Scientist: How can a nanobody cover a site where hydrophobic side chains lie among charged ones? The target is a RimI-like ribosomal protein S18 acetylase from Weeksellaceae.

Target sequence: MEVIFAKTRNEMNVEYIHDYLTTSYWNKGITLEKVQKCIDNSLNFGIFINQKQIGYARVLTDFVRFAYLMDVFIDPNQQGRGYGKLLMEYVLEDEELKSLPGMLLATKDAHSLYEKFGFKKFTEENNSKFMILKRPD

Starting nanobody: EVQLVESGGGLVQAGESLRLSCAASGSTSRFYYFGWYRQPPGKQREGVAAIIDGVITDYAESVKGRFAISKANAKNTVYLQMNSLRPEDTAVYYCKVLKAGKNYWGQGTQVTVSS

Computed backbone of the complex, before any changes:
């Protein structure tokens, strides 16, 4: 029952992260090579029980203004045990991220988790400030 | 800085009960994880009980059914109710919290169970 956190790329279990992400609704079919590229270009946050990775989060940031939280998950066999809150605390209290003006994320169905940490849905006014370029598949 | 103060240890006879307390301070945000550990004489420190998010509990097999961990609402205080104490429960008991991925330990409180 030893809970450990780590942020070093070498501590991330790339195969485990890939196994989860490639079946996720937001990254279905992602290759191991692409997962490695994401890891190499982001801040990585891992949560481990008994030296086995049970969760992950990733933040893309310029360390000045923009931070985007992505790929947050807890192992399905470990959900409902409070580990998601522990992982979120670890991410949000990171000293480099804590100094930034804020953080964005997108979620299909986890709004209540993130709201407990102060995330808010965009208002109508704020939504109008964002534009998207969608490329063909 | 995060600080932990344990209390409630002492000398009791086998079969009796004790209640340990741990008060955590030194943070503006709440603590999501509290753990109780113990170090028996001449042995390594071992996990006893944990409570996550104030409600999710886990126990070592040797104490299941005898010990109960709980957290006071709106307080950073956690309790360990120890019932049906045995001589093998004799140890220094430590409180631990996780805060932003770091472990913080109390100084420990002695529990001695005589036969």
């Amino acid at each position: 029952m030893e809970v450990i956190f780590a942020k070093t790329r070498n501590e991330m279990n790339v195969e485990y992260i890939h196994d989860y992400l490639t079946t996720s609704y937001w990254n279905k079919g992602i290759t191991l090579e692409k997962v490695q590229k994401c890891i190499d270009n982001s801040l990585n946050f891992g949560i481990f029980i008994n030296q086995k990775q049970i969760g992950y989060a990733r933040v893309l940031t310029d360390f000045v203004r923009f931070a985007y939280l992505m790929d947050v998950f807890i192992d399905p066999n470990q959900q409902g045990r409070g580990y998601g809150k522990l992982l979120m605390e670890y991410v949000l209290e990171d000293e480099e991220l804590k100094s930034l003006p804020g953080m964005l994320l997108a979620t299909k169905d986890a709004h209540s988790l993130y709201e407990k940490f102060g995330f808010k849905k965009f208002t109508e006014e704020n939504n109008s400030k964002f534009m998207i370029l969608k490329r063909p598949d | 800085e995060v600080q932990l103060v344990e209390s409630g240890g002492g000398l009791v006879q086998a079969g009796e009960s004790l209640r340990l307390s741990c008060a955590a301070s030194g943070s503006t945000s709440r603590f999501y994880y509290f753990g109780w550990y113990r170090q028996p004489p001449g042995k390594q420190r071992e996990g006893v009980a944990a409570i996550i998010d104030g409600v999710i509990t886990d126990y070592a097999e040797s104490v299941k059914g005898r010990f109960a961990i709980s957290k006071a609402n709106a307080k950073n205080t956690v309790y360990l109710q120890m019932n049906s104490l045995r001589p093998e429960d004799t140890a220094v008991y430590y409180c631990k919290v996780l805060k932003a991925g770091k472990n913080y330990w109390g100084q420990g409180t002695q529990v001695t169970v005589s036969s």

Colleague: It has to bury nonpolar surface while leaving polar groups with partners or water. The structures here are modelled and every effect on binding is predicted, not measured. Numbering runs sequentially along each chain, without an antibody scheme. Each design is compared with the reference, the best one so far.

Scientist: In the binder's CDR3, Ala100 touches target Glu93 and makes a backbone hydrogen bond to Glu89. What does A100I do?

Colleague: It is disfavored by the calculation, so alanine stays. No reliable pose emerges, leaving no contacts to explain why.

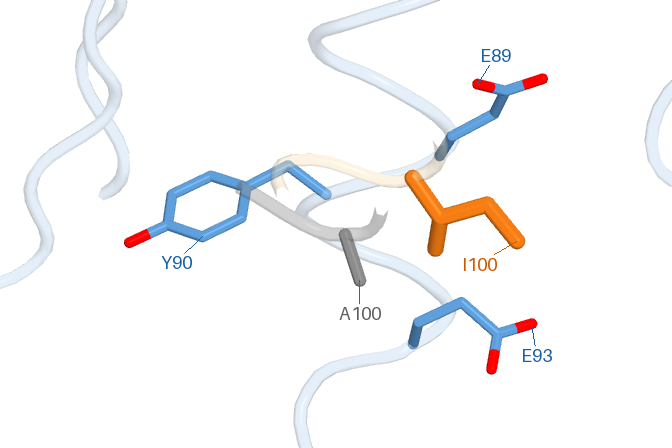
A100I is shown near target Glu89, Tyr90 and Glu93, with the old side chain gray, the new one orange and target residues blue. Dashes in these pictures mark polar contacts in a single prediction; the description keeps to bonds found in a majority of the models.

Scientist: Leu98, also in CDR3, rests against target Val3. What about L98I?

Colleague: This is expected to enhance affinity and becomes the reference. Ile98 reaches target Phe5 as well as Val3, while binder Tyr32 trades target Phe117 for Leu86. Branching nearer the backbone probably fits this hydrophobic strand better.

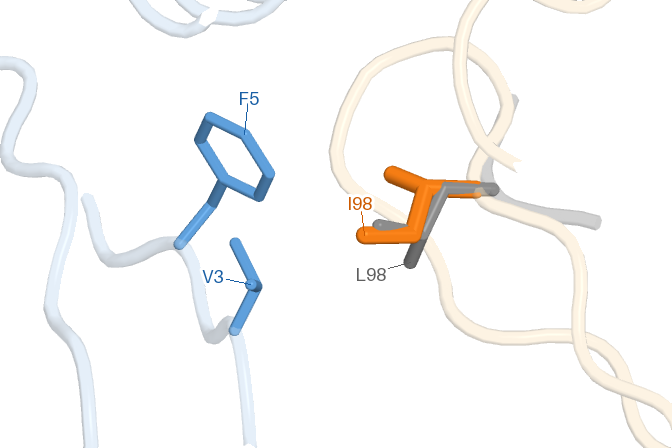
L98I is shown with target Val3 and Phe5.

Scientist: Its neighbor Lys99 forms a salt bridge with target Glu89. How does K99Y fare?

Colleague: The calculation favors it, and it is carried forward. Tyr99 lies against Glu89 and Glu93 on the target helix and hydrogen-bonds to Glu93. Binder Tyr32 regains target Phe117, and Ile98 adds target Leu86. A broad ring with a polar tip apparently outweighs the salt bridge.

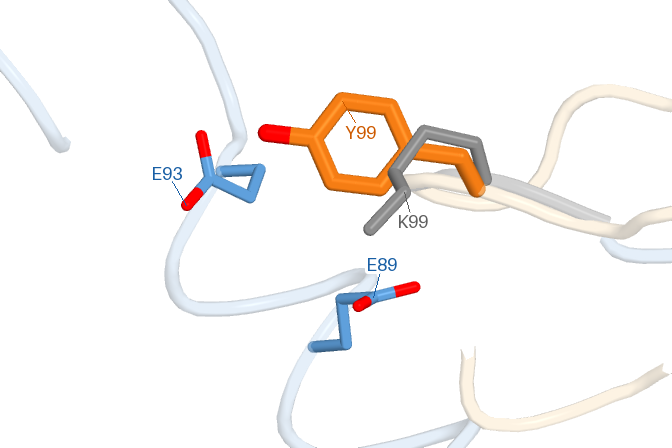
K99Y is shown with target Glu89 and Glu93.

Scientist: Binder Ile98 now touches target Val3, Phe5 and Leu86. What happens with I98W?

Colleague: Affinity is expected to fall sharply, so Ile98 remains. The binder cannot be placed with confidence; the indole may be too large for this patch.

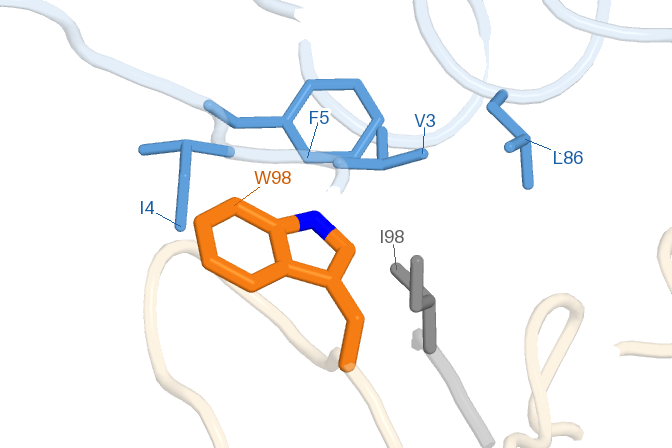
I98W appears beside target Val3, Ile4, Phe5 and Leu86.

Scientist: In CDR1, Tyr32 contacts target Lys85, Glu89 and Phe117. And Y32R?

Colleague: Predicted affinity is about the same, and the reference stands. Arg32 forms a salt bridge with Glu89 and touches Lys85, Leu86 and Phe117, but brings its positive charge near that of Lys85. Binder Asp53 and Ile98 also lose packing against Lys85 and Leu86, respectively. The gains and costs may cancel.

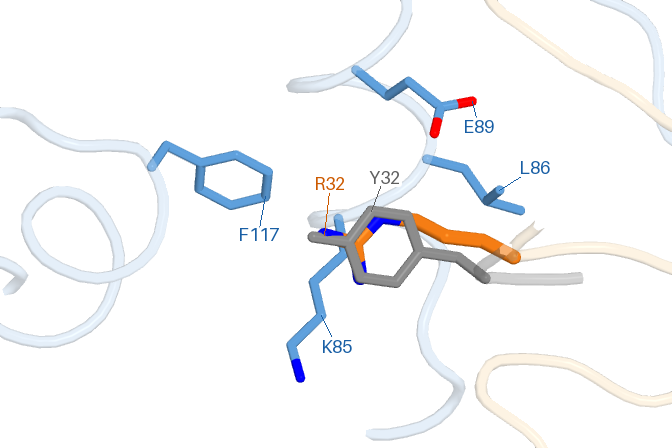
Y32R is shown with target Lys85, Leu86, Glu89 and Phe117.

Scientist: Binder Tyr33 leans on target Leu86. Does Y33F change anything?

Colleague: The calculation has no clear preference, so tyrosine stays. Phe33 keeps the Leu86 contact, suggesting that the ring matters more than the hydroxyl.

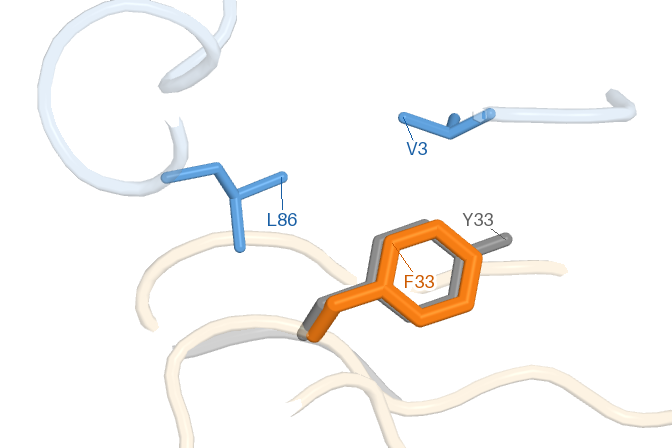
Y33F appears beside target Val3 and Leu86.

Scientist: Asp53 in CDR2 sits against target Lys85 and forms a salt bridge with it. What does D53Y give?

Colleague: A design strongly disfavored by the calculation, which is set aside. Tyr53 touches Lys85 and hydrogen-bonds to it, but that probably cannot replace the charge pairing. Binder Tyr32 also loses Lys85, and Ile98 loses target Leu86.

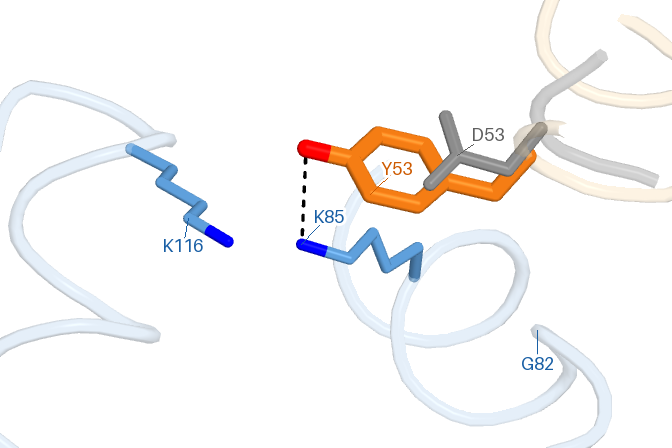
D53Y is shown with target Gly82, Lys85 and Lys116.

Scientist: Binder Ala100 still meets target Glu89 and Glu93. What about A100F?

Colleague: That mutation is expected to reduce affinity greatly and is dropped. Without a trustworthy pose, crowding of the helix by the ring is only a guess.

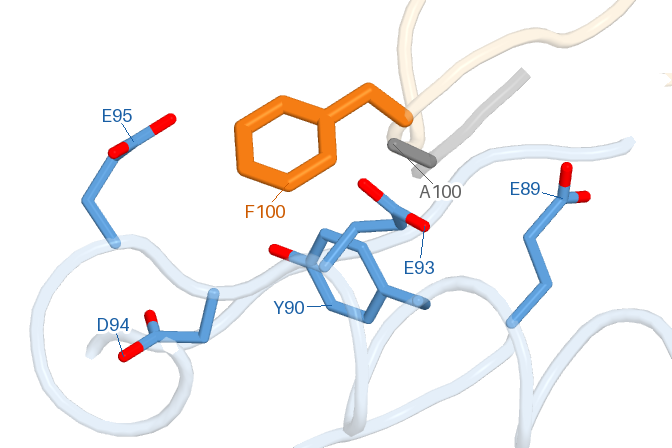
A100F appears near target Glu89, Tyr90, Glu93, Asp94 and Glu95.

Scientist: And I98T, where the binder's isoleucine spans target Val3, Phe5 and Leu86?

Colleague: The calculation strongly disfavors it, and Ile98 is kept. Thr98 holds only Phe5. Threonine shares isoleucine's branching, but is probably too short and polar to cover the patch.

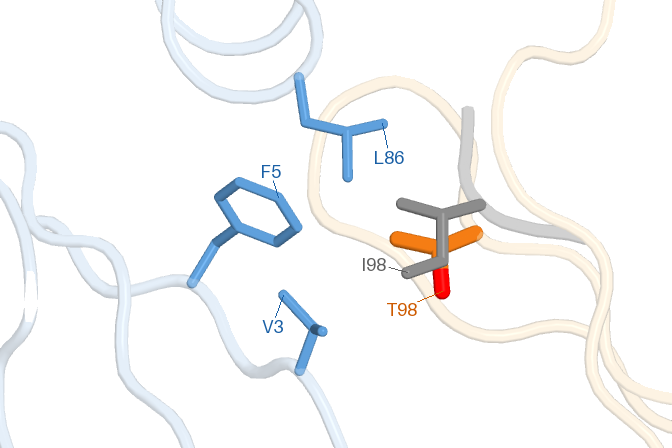
I98T is shown with target Val3, Phe5 and Leu86.

Scientist: A100K replaces the binder alanine that contacts target Glu89 and Glu93. How does it compare?

Colleague: A large reduction in affinity is expected, so the reference holds. The model finds no dependable arrangement, so contacts cannot explain the result.

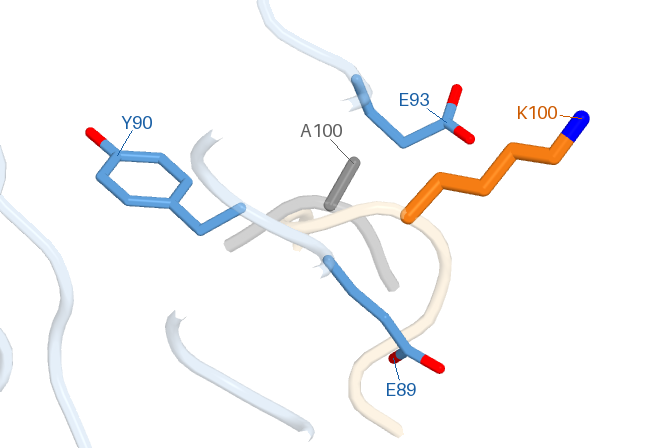
A100K appears beside target Glu89, Tyr90 and Glu93.

Scientist: Ile52 in CDR2 covers target Gly82 and Tyr83. What follows from I52E?

Colleague: It is disfavored by the calculation and is not kept. Glu52 leaves both for packing and a salt bridge with target Arg81. The new charge pair seemingly fails to repay the lost nonpolar contact.

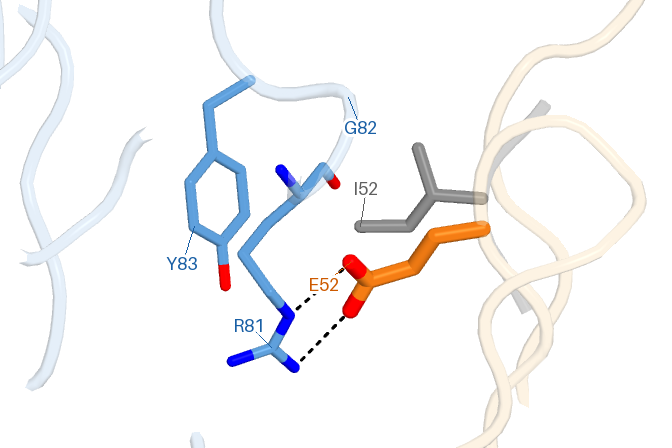
I52E is shown with target Arg81, Gly82 and Tyr83.

Scientist: What does A100R do, given the binder alanine's backbone bond to target Glu89 and its contact with Glu93?

Colleague: It is heavily disfavored by the calculation, and Ala100 stays. The pose is too uncertain to interpret, though a long side chain may not fit, however complementary its charge.

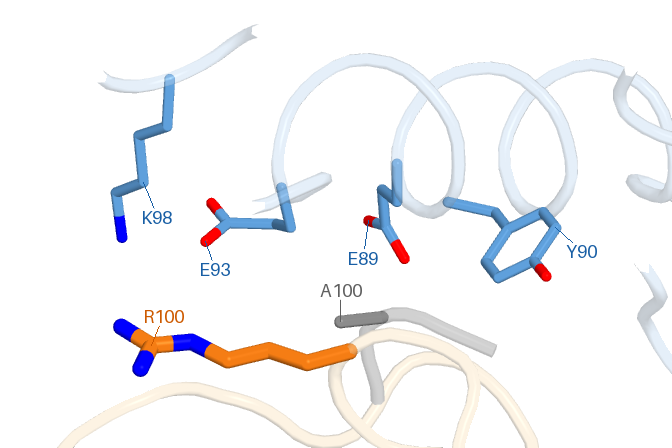
A100R appears near target Glu89, Tyr90, Glu93 and Lys98.

Scientist: Ile56 in CDR2 rests on Arg81 in a target loop. What about I56T?

Colleague: This is expected to enhance affinity greatly and becomes the reference. Thr56 keeps the contact and adds a hydrogen bond to the Arg81 backbone, while binder Tyr33 gains target Val3. The hydroxyl probably satisfies a backbone group that isoleucine could not.

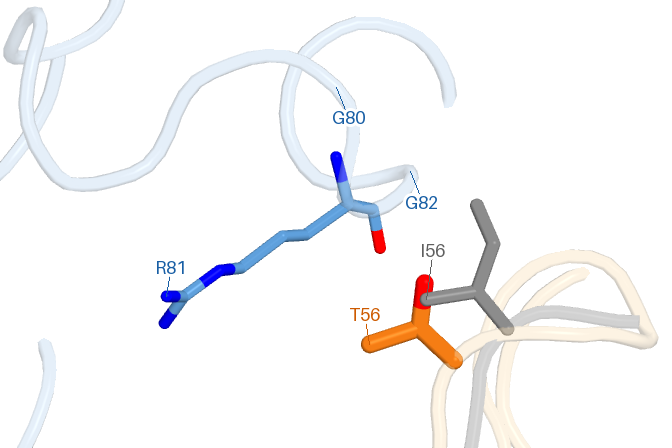
I56T is shown with target Gly80, Arg81 and Gly82.

Scientist: In this reference, binder Ala100 retains its contacts with target Glu89 and Glu93. How does A100M fare?

Colleague: The calculation disfavors it by a wide margin, so it is dropped. Met100 makes the same contacts as alanine, but binder Tyr99 loses both its packing and its hydrogen bond with Glu93. The longer side chain appears to displace its neighbor.

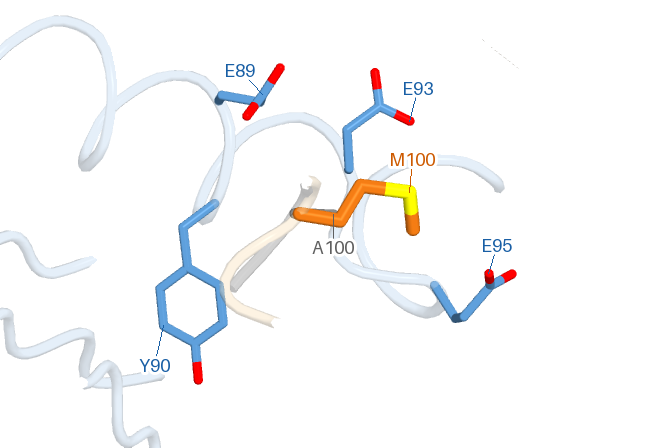
A100M appears beside target Glu89, Tyr90, Glu93 and Glu95.

Scientist: And A100K with Thr56 present, starting from the same alanine contacts?

Colleague: It is expected to reduce affinity substantially, leaving the reference unchanged. Lys100 touches target Glu93 and forms a salt bridge with it, but loses the backbone bond to Glu89 and approaches the target's like-charged Lys98. Binder Tyr99 again loses its hold on Glu93. These costs probably outweigh the salt bridge.

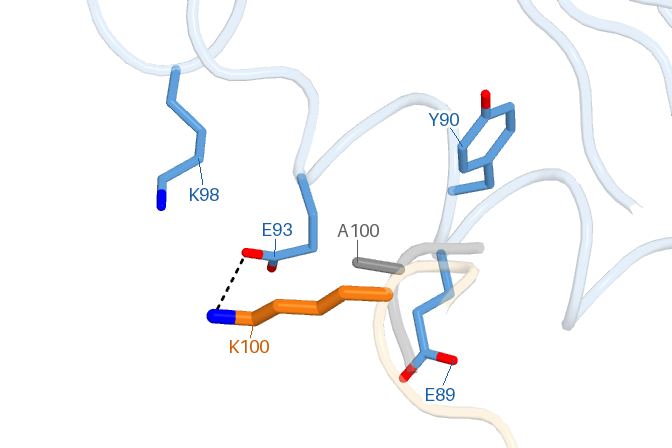
A100K is shown with target Glu89, Tyr90, Glu93 and Lys98.

Scientist: Which design comes out best overall?

Colleague: The one carrying L98I, K99Y and I56T. The calculation strongly favors it over the start, and its interface is predicted with confidence.

Final sequence: EVQLVESGGGLVQAGESLRLSCAASGSTSRFYYFGWYRQPPGKQREGVAAIIDGVTTDYAESVKGRFAISKANAKNTVYLQMNSLRPEDTAVYYCKVIYAGKNYWGQGTQVTVSS

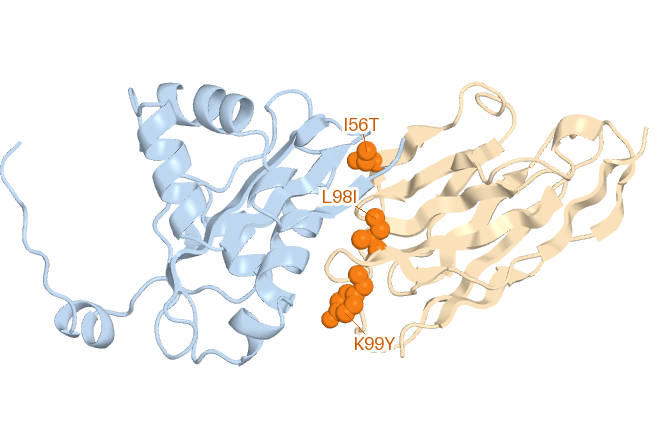
The whole final complex is shown with the target pale blue, the binder pale orange and the side chains changed by L98I, K99Y and I56T as orange spheres.

Scientist: So what does this target want from a binder?

Colleague: The predictions favor well-fitted hydrophobic groups: Ile98 over target Val3, Phe5 and Leu86, an aromatic ring beside it at binder position 33, and Ile52 over target Gly82 and Tyr83. Around these they favor specific polar partners: Thr56 for the target's Arg81 backbone, Asp53 for its Lys85, and Tyr99 for its Glu93. Binder position 32 accepts tyrosine or arginine.

At binder position 100, whose backbone bonds to target Glu89, they prefer small alanine to every larger residue tried. They also argue against a very bulky or small polar residue at 98, replacing the acid at 53 with tyrosine, and giving up hydrophobic contact at 52 for a salt bridge.